Side-chain changes in a nanobody designed against 4a-hydroxytetrahydrobiopterin dehydratase

The binder covered a mostly helical surface of 4a-hydroxytetrahydrobiopterin dehydratase from Aliicoccus persicus, where aliphatic side chains and a tyrosine lay among several charged residues. All structures and binding outcomes described here were computed rather than measured.

Target sequence: MSVMEQVKKLEDKDWVLKNDDLIVKKFTFENHLDGANFAKKVSVYAEAVIHHPEIRIGYKEVTVGWRTYSEDGLTEKDVAGAKATDRLFKVMF

Starting nanobody (VHH, 120 residues): QVQLQESGGGLVQAGGSLRLSCAASGSIDNIGFTGWYRQAPGKEREQVAGIFDTGATRYADSVKGRFTISRDNDTVYLQMNSLKPEDTAVYYCAAVVFTRSSGAAFFEYWGQGTQVTVSS

The two are predicted to dock like this:
């Protein structure tokens, strides 16, 4: 299955494709610290796999964006990151 | 819980090959990523290769083209070809495991390491 076919499946999970090179999802929380803790756990995953997302922490929301700068596009690592992000959210909340 | 056991290390001549194994037991369905790491004396530990639960792989530039990571069920392999003396190190495997515990997202589990020595 190609990367783009996998990205289309992620759009069913509310990930949004931007400019063919970034996949982004916003997560919402009952309180601000839950969002900060979520962003921290996503960062721990990123360090373990040595592939890092863009993370924005807003009030009671966190936006996570995956891309691969060295490839000028999305790679299987971005798909893995998005799936891991969803799995982290599910196991934490 | 996940337990990891490395094997396959040893002494080999430069230009030779070794195959390392990382056998996982326990709650292995929750493994999201397995990496191979190495640490030479006086140096920091570095990730040399990794494999995601999706099958995607990554390699450090220093081993790209020479090392191949693969997975067969509960075991992750590192095939190391064209070995050089600078590859001498203790090699560790580690796994990122997602948990369903309240308040916890995941854990890293580490093996005990296996020595690889490449003689000139």
């Amino acid at each position: 299955m190609s990367v783009m076919e996998q990205v289309k499946k992620l759009e069913d999970k509310d990930w949004v494709l931007k400019n063919d090179d970034l996949i982004v999802k916003k997560f919402t929380f009952e309180n601000h610290l839950d969002g900060a803790n979520f962003a921290k756990k996503v960062s721990v995953y990123a360090e373990a796999v040595i592939h890092h997302p863009e993370i924005r922490i807003g009030y009671k929301e966190v936006t996570v964006g995956w891309r691969t700068y060295s490839e000028d596009g999305l790679t299987e690592k971005d798909v893995a990151g998005a799936k891991a992000t969803d799995r982290l959210f599910k196991v934490m909340f | 819980q996940v337990q990891l056991q490395e094997s396959g290390g040893g002494l080999v001549q430069a230009g030779g090959s070794l195959r390392l194994s990382c056998a996982a037991s326990g709650s292995i369905d929750n493994i999201g990523f397995t990496g191979w790491y190495r640490q030479a004396p006086g140096k920091e530990r570095e990730q040399v290769a990794g494999i995601f639960d999706t099958g995607a792989t990554r390699y450090a530039d220093s081993v790209k083209g020479r090392f191949t990571i693969s997975r067969d069920n509960d075991t992750v392999y590192l095939q190391m070809n064209s070995l050089k003396p600078e590859d001498t190190a203790v090699y560790y495997c580690a796994a990122v495991v997602f948990t369903r515990s309240s308040g916890a997202a995941f854990f890293e589990y580490w093996g005990q390491g296996t020595q690889v020595t490449v003689s000139s």

Residues were numbered sequentially along each chain, without an antibody numbering scheme. In the starting model, the binder's CDR1 and framework met target Ala48, Val49 and Ile50. CDR2 extended from that patch to target Glu76, Lys77, Ala80 and Arg87, while CDR3 covered target Val44, Tyr45 and the helix from Ala84 to Met92. Each variant was made from the best design so far, initially the starting nanobody.

Variant 1. F33W+A105S replaced binder Phe33 in CDR1, which rested on target Val49, and binder Ala105 in CDR3, which touched target Met92. Swapping in the pair gave a weaker predicted binder. The variant could not be placed reliably on the target. Crowding by tryptophan or the polarity of serine beside methionine may have been responsible.

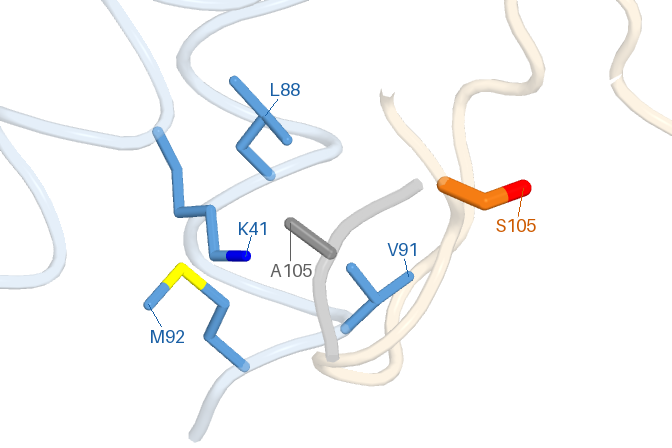
A105S near target Lys41, Leu88, Val91 and Met92, with the variant laid onto the earlier pose (old side chain gray, new one orange, target residues blue). Each close-up shows one of several predicted models, with close polar atoms joined by dashes; the text goes by what most predictions agree on, which may be fewer bonds.

Variant 2. T54F+V96I enlarged binder Thr54 in CDR2, which lay against target Ala80, and binder Val96 in CDR3, which grazed target Tyr45 and Ala48. With these changes, the binder was predicted to bind less tightly. No dependable arrangement of the complex emerged, so a shortage of room at either site was only a possibility.

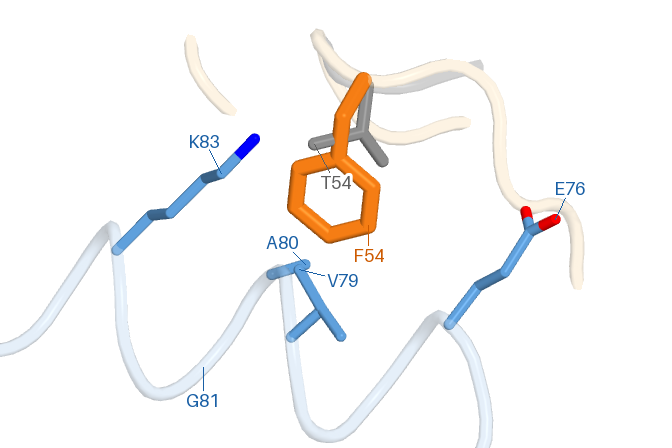
T54F near target Glu76, Val79, Ala80 and Lys83, with the variant laid onto the earlier pose.

Variant 3. N30K+F52V altered binder Asn30 in CDR1, in marginal contact with target Arg87, and binder Phe52 in CDR2, seated against target Val49, Lys77 and Ala80. The pair hurt predicted binding and left the binder's position uncertain. Valine may have been too short to replace the ring, or lysine may have been repelled by the arginine.

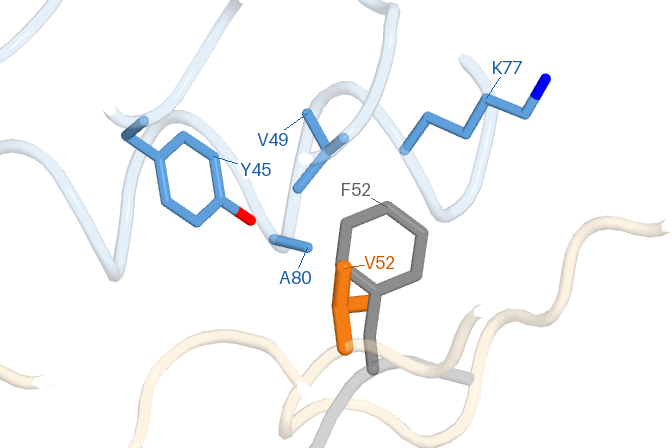
F52V with target Tyr45, Val49, Lys77 and Ala80.

Variant 4. F33V+V96W shrank binder Phe33, on target Val49, and enlarged binder Val96, at the edge of target Tyr45 and Ala48. Judged against the best design so far, the combination conferred diminished predicted binding. The complex could not be modelled with confidence. A ring at binder position 96 apparently did not substitute for the one removed from position 33.

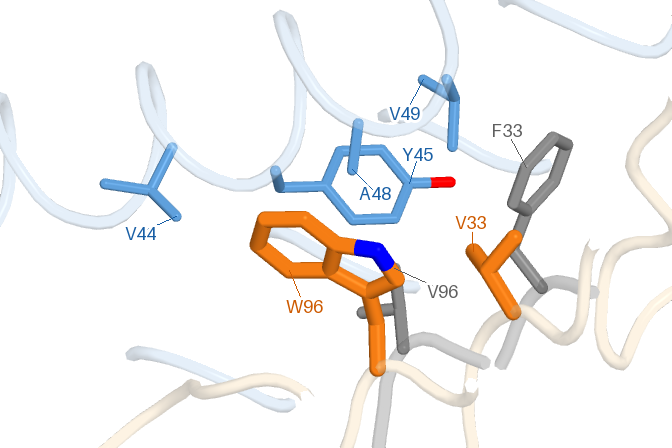
F33V+V96W with target Val44, Tyr45, Ala48 and Val49.

Variant 5. F33V alone removed the binder ring that lay on target Val49. The swap left a weaker predicted binder with no well-defined placement. Since valine is also nonpolar, the result suggested that this position needed the reach or flat face of phenylalanine.

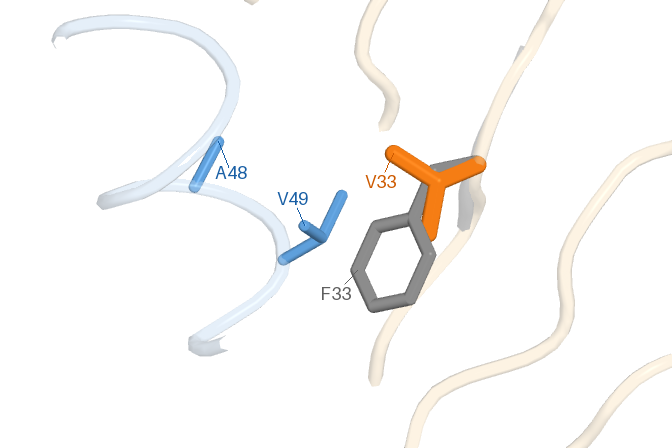
F33V near target Ala48 and Val49, with the variant laid onto the earlier pose.

Variant 6. F98H replaced binder Phe98 in CDR3, which contacted target Tyr45, Ala84, Arg87 and Leu88. With histidine, the binder was expected to bind less tightly. Its contacts could not be assigned, but a polar imidazole plausibly suited this largely nonpolar patch poorly.

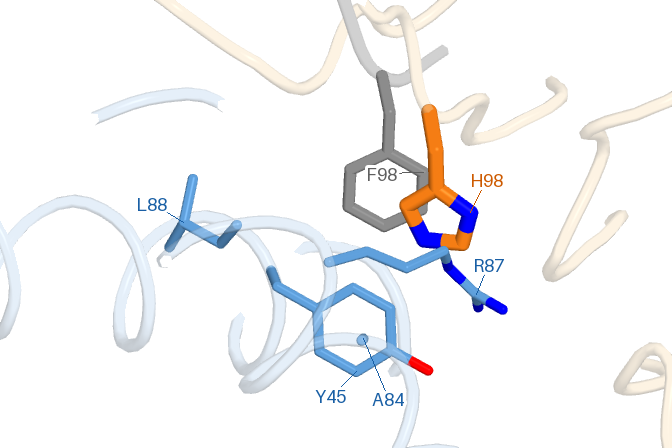
F98H with target Tyr45, Ala84, Arg87 and Leu88.

Variant 7. F52L put an aliphatic side chain in place of binder Phe52, which spanned target Val49, Lys77 and Ala80. The change hurt computed binding, and no reliable complex was obtained. Leucine, like valine earlier, may have offered too little surface to bridge these residues.

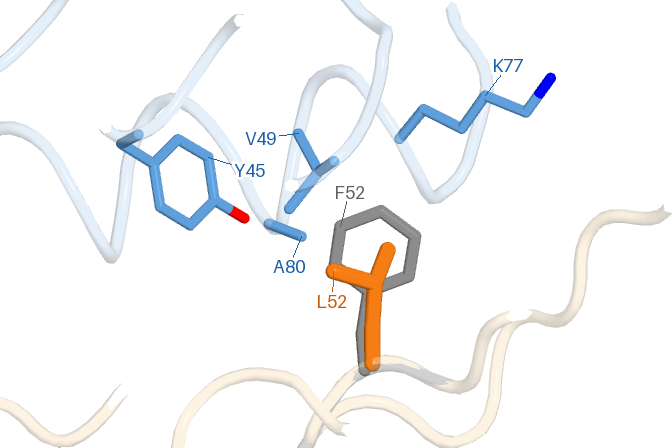
F52L with target Tyr45, Val49, Lys77 and Ala80.

Variant 8. D53Y+F98Y replaced binder Asp53 in CDR2, salt-bridged to target Arg87, and binder Phe98, on target Tyr45, Ala84, Arg87 and Leu88. Relative to the best design so far, the pair conferred poorer predicted binding. The binding geometry was unresolved, and either the missing charge or the added hydroxyl at binder position 98 could have contributed.

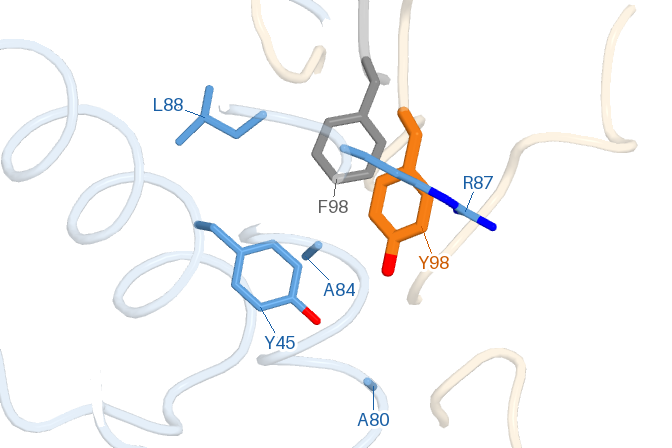
F98Y with target Tyr45, Ala80, Ala84, Arg87 and Leu88.

Variant 9. F33Y+R58F changed binder Phe33, on target Val49, and binder Arg58 in CDR2, which lay along target Ile50. Swapping in both produced a weaker predicted binder. Although phenylalanine is a reasonable partner for isoleucine, there was no trustworthy model of the complex, and the effects of the two changes could not be separated.

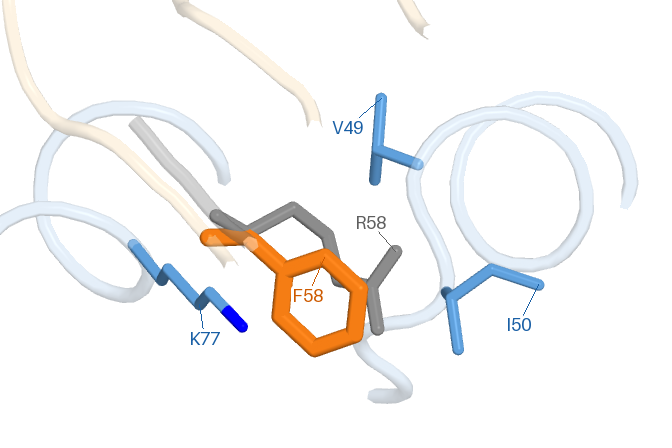
R58F with target Val49, Ile50 and Lys77.

Variant 10. F98Y alone added a hydroxyl to the binder ring beside target Tyr45, Ala84, Arg87 and Leu88. With it, the binder was predicted to bind less tightly and could not be positioned with confidence. Together with the histidine result, this suggested that polar ring atoms were unwelcome here, although tyrosine's extra length may also have mattered.

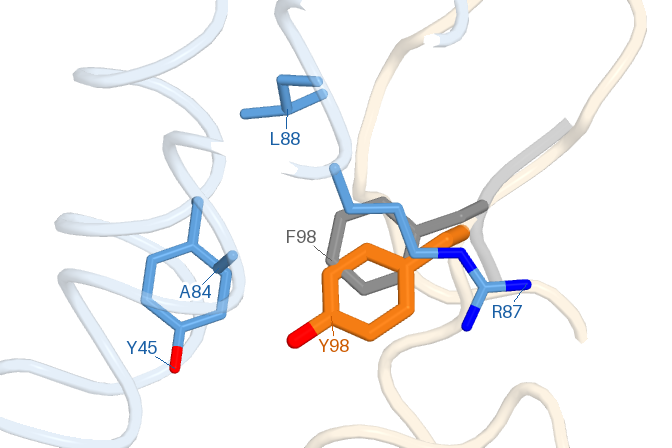
F98Y with target Tyr45, Ala84, Arg87 and Leu88.

Variant 11. E108R reversed the charge of binder Glu108 in CDR3, which only brushed target Ala48. The change greatly helped predicted binding, and the variant replaced the starting nanobody as the best design so far. Arginine likewise made little contact, but the interface shifted elsewhere. Binder Thr54 gained a hydrogen bond to the target Glu76 backbone, and binder Val96 settled on target Ala48. Binder Phe98 left target Tyr45 and Ala84 and reached Val91, while binder Asp53 lost its salt bridge to target Arg87. Local contacts did not explain so large a gain, which may have reflected longer-range electrostatics or an altered CDR3 conformation.

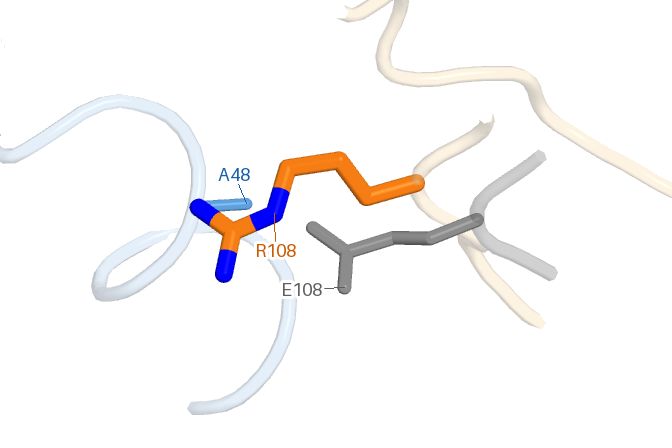
E108R with target Ala48.

Variant 12. V96I added one carbon to binder Val96, now resting on target Ala48. Judged against the best design so far, which carried E108R, it conferred diminished predicted binding. Isoleucine kept the same partner and found no other. The contacts gave no clear cause, though the space may have fitted valine better.

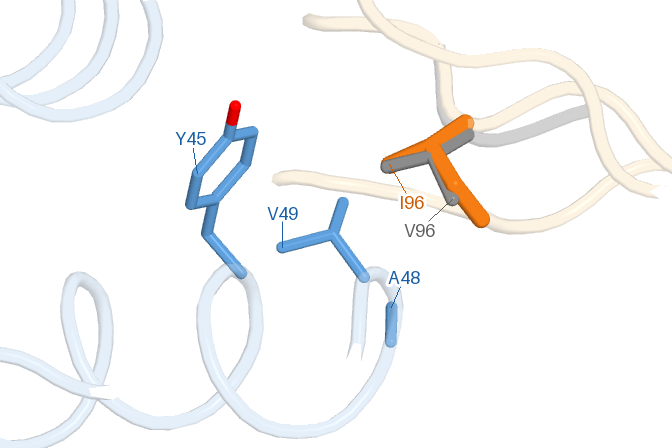
V96I with target Tyr45, Ala48 and Val49.

Variant 13. R100Y+A104D changed two CDR3 residues. Binder Arg100 touched target Val91 near the like charge of target Arg87, and binder Ala104 touched target Val91 and Met92 while its backbone hydrogen-bonded to target Lys41. The double swap left a weaker predicted binder. The tyrosine stayed on target Val91, and the aspartate traded alanine's contacts for a salt bridge with target Lys41. Binder Asp53 and Phe98 regained their original contacts, but binder Tyr37 and Val96 lost theirs with target Ala48, and binder Asn30 lost a hydrogen bond to target Arg87. Better charge pairing apparently did not offset the losses.

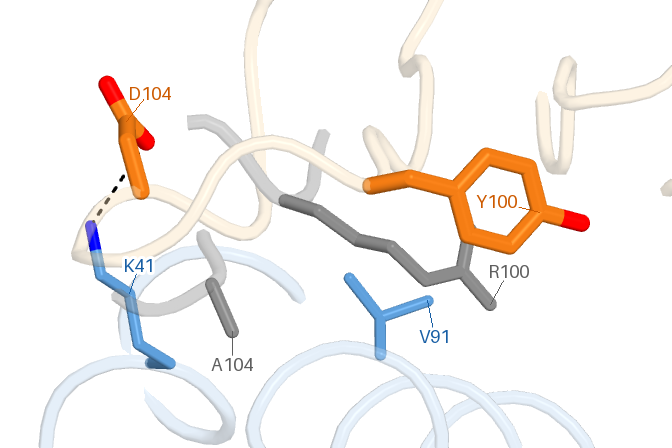
R100Y+A104D near target Lys41 and Val91, with the old binder laid onto the new pose.

Variant 14. F98L replaced binder Phe98, which by then lay against target Arg87, Leu88 and Val91. With leucine, the binder was predicted to bind more tightly, and the change was kept. Leucine held all three contacts, while target Arg87 exchanged its hydrogen bond with binder Asn30 for the salt bridge with binder Asp53. A compact nonpolar side chain seemed to suit the site, although histidine and tyrosine had been tried only before E108R.

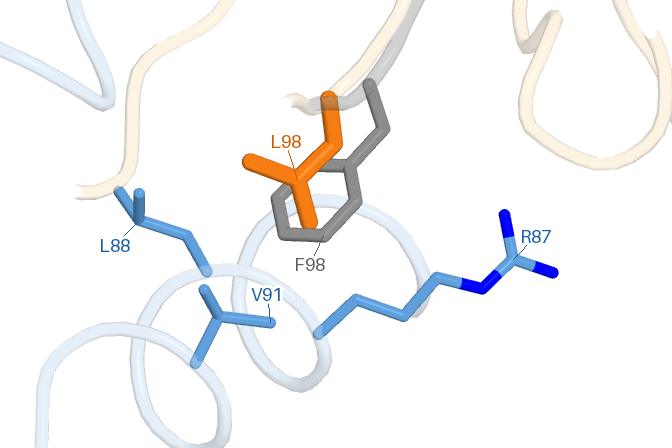
F98L with target Arg87, Leu88 and Val91.

Variant 15. A56G+S102P altered binder Ala56 in CDR2, against target Glu76 and Lys77, and binder Ser102 in CDR3, which had no consistent target contact. The pair helped predicted binding and was carried forward. The glycine backbone hydrogen-bonded to target Glu76, whereas the proline found no steady partner. Binder Gly103 lost a backbone hydrogen bond to target Lys41, and binder Arg108 eased off target Ala48. Glycine may have allowed a closer approach, or proline may have stiffened CDR3, but neither was tested alone.

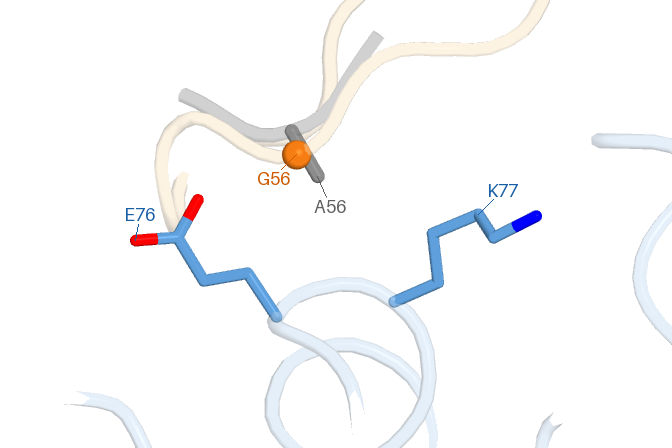
A56G with target Glu76 and Lys77.

Variant 16. F106L replaced binder Phe106 in CDR3, lodged against target Tyr45, Ala84 and Leu88. Compared with the best design so far, it conferred weaker computed binding. Leucine kept target Tyr45 and Leu88 but touched Val44 instead of Ala84. Binder Ile31 reached target Tyr45 and Ala84, and the binder Asn30 backbone hydrogen-bonded to target Arg87. These additions presumably did not make up for the larger ring.

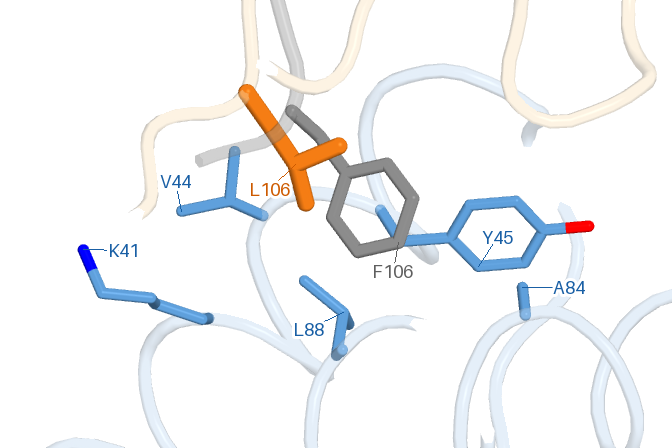
F106L with target Lys41, Val44, Tyr45, Ala84 and Leu88.

Variant 17. F33H+F106L changed binder Phe33, on target Val49, along with binder Phe106, on target Tyr45, Ala84 and Leu88. Swapping in both left a far weaker predicted binder. Histidine still met target Val49, but leucine retained only target Tyr45. Binder Gln47 and Ala104 lost their hydrogen bonds to the target, binder Arg108 replaced Val96 on target Ala48, and binder Arg100 approached the like charge of target Arg87, although binder Leu98 gained target Ala84. The steeper decline than with F106L alone suggested an added cost from placing polar histidine against valine.

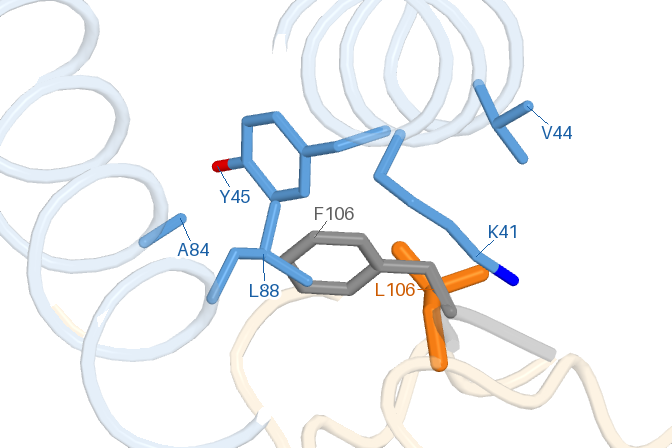
F106L with target Lys41, Val44, Tyr45, Ala84 and Leu88.

Variant 18. T99I replaced binder Thr99 in CDR3, which scarcely reached target Val91. With isoleucine, the binder was predicted to bind about as tightly, and the change was not retained. The contact remained marginal, so the extra nonpolar surface probably went unused.

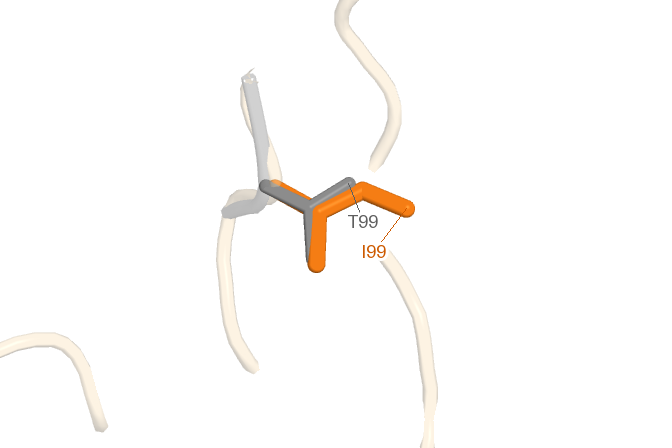
T99I, with no target residue near enough to be drawn.

Variant 19. F52W+A104Y enlarged binder Phe52, on target Val49, Lys77 and Ala80, and binder Ala104, which touched target Val91 and Met92 and made a backbone hydrogen bond to target Lys41. The pair severely hurt predicted binding. Tryptophan kept the old contacts, reached target His51 and hydrogen-bonded to target Tyr45, but the new tyrosine only grazed target Val91. Binder Val96, Leu98 and Arg100 lost target Ala48, Leu88 and Val91, respectively, and that arginine moved near target Arg87. Bulk at binder position 104 may have displaced CDR3, though a cost from tryptophan could not be excluded.

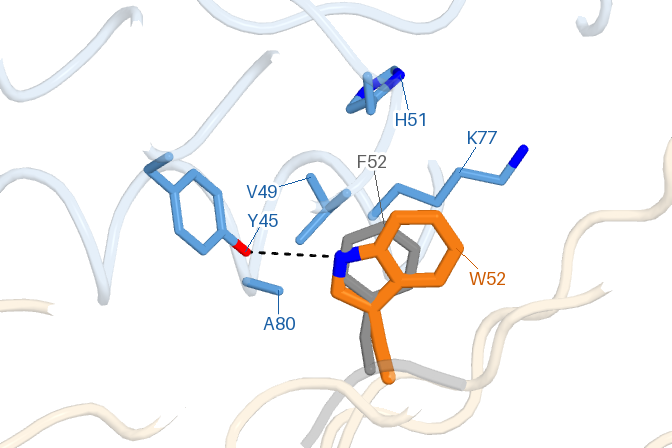
F52W with target Tyr45, Val49, His51, Lys77 and Ala80.

The best design overall was variant 15, carrying A56G+F98L+S102P+E108R. It was predicted to bind far better than the starting nanobody, and its interface was modelled with confidence.

Final sequence: QVQLQESGGGLVQAGGSLRLSCAASGSIDNIGFTGWYRQAPGKEREQVAGIFDTGGTRYADSVKGRFTISRDNDTVYLQMNSLKPEDTAVYYCAAVVLTRSPGAAFFRYWGQGTQVTVSS

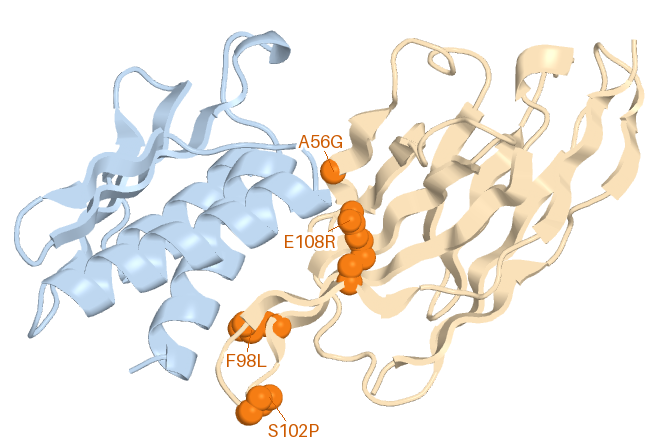
The whole final complex, with the target in pale blue, the binder in pale orange and side chains that differ from the start as orange spheres.

Taken together, the predictions favored a nonpolar core, with binder Phe33 on target Val49, binder Phe52 across target Val49, Lys77 and Ala80, and binder Phe106 against target Tyr45, Ala84 and Leu88. Compact side chains were preferred at binder position 96, with valine on target Ala48, and position 98, with leucine on target Arg87, Leu88 and Val91. Hydrogen bonds surrounded this core, from binder Tyr37 and Gln47 to the target Ala48 backbone, from binder Thr54 and Gly56 to target Glu76, and from the binder Ala104 backbone to target Lys41.

The predictions strongly favored arginine over glutamate at binder position 108, despite little direct contact, and also favored binder Gly56 and Pro102 as a pair. They disfavored smaller aliphatic replacements for the three core phenylalanines, polar rings at binder position 98 and extra bulk at 96. Polar rings at binder position 33 and larger side chains at 54 or 104 also appeared best avoided, although these were tried only alongside other changes.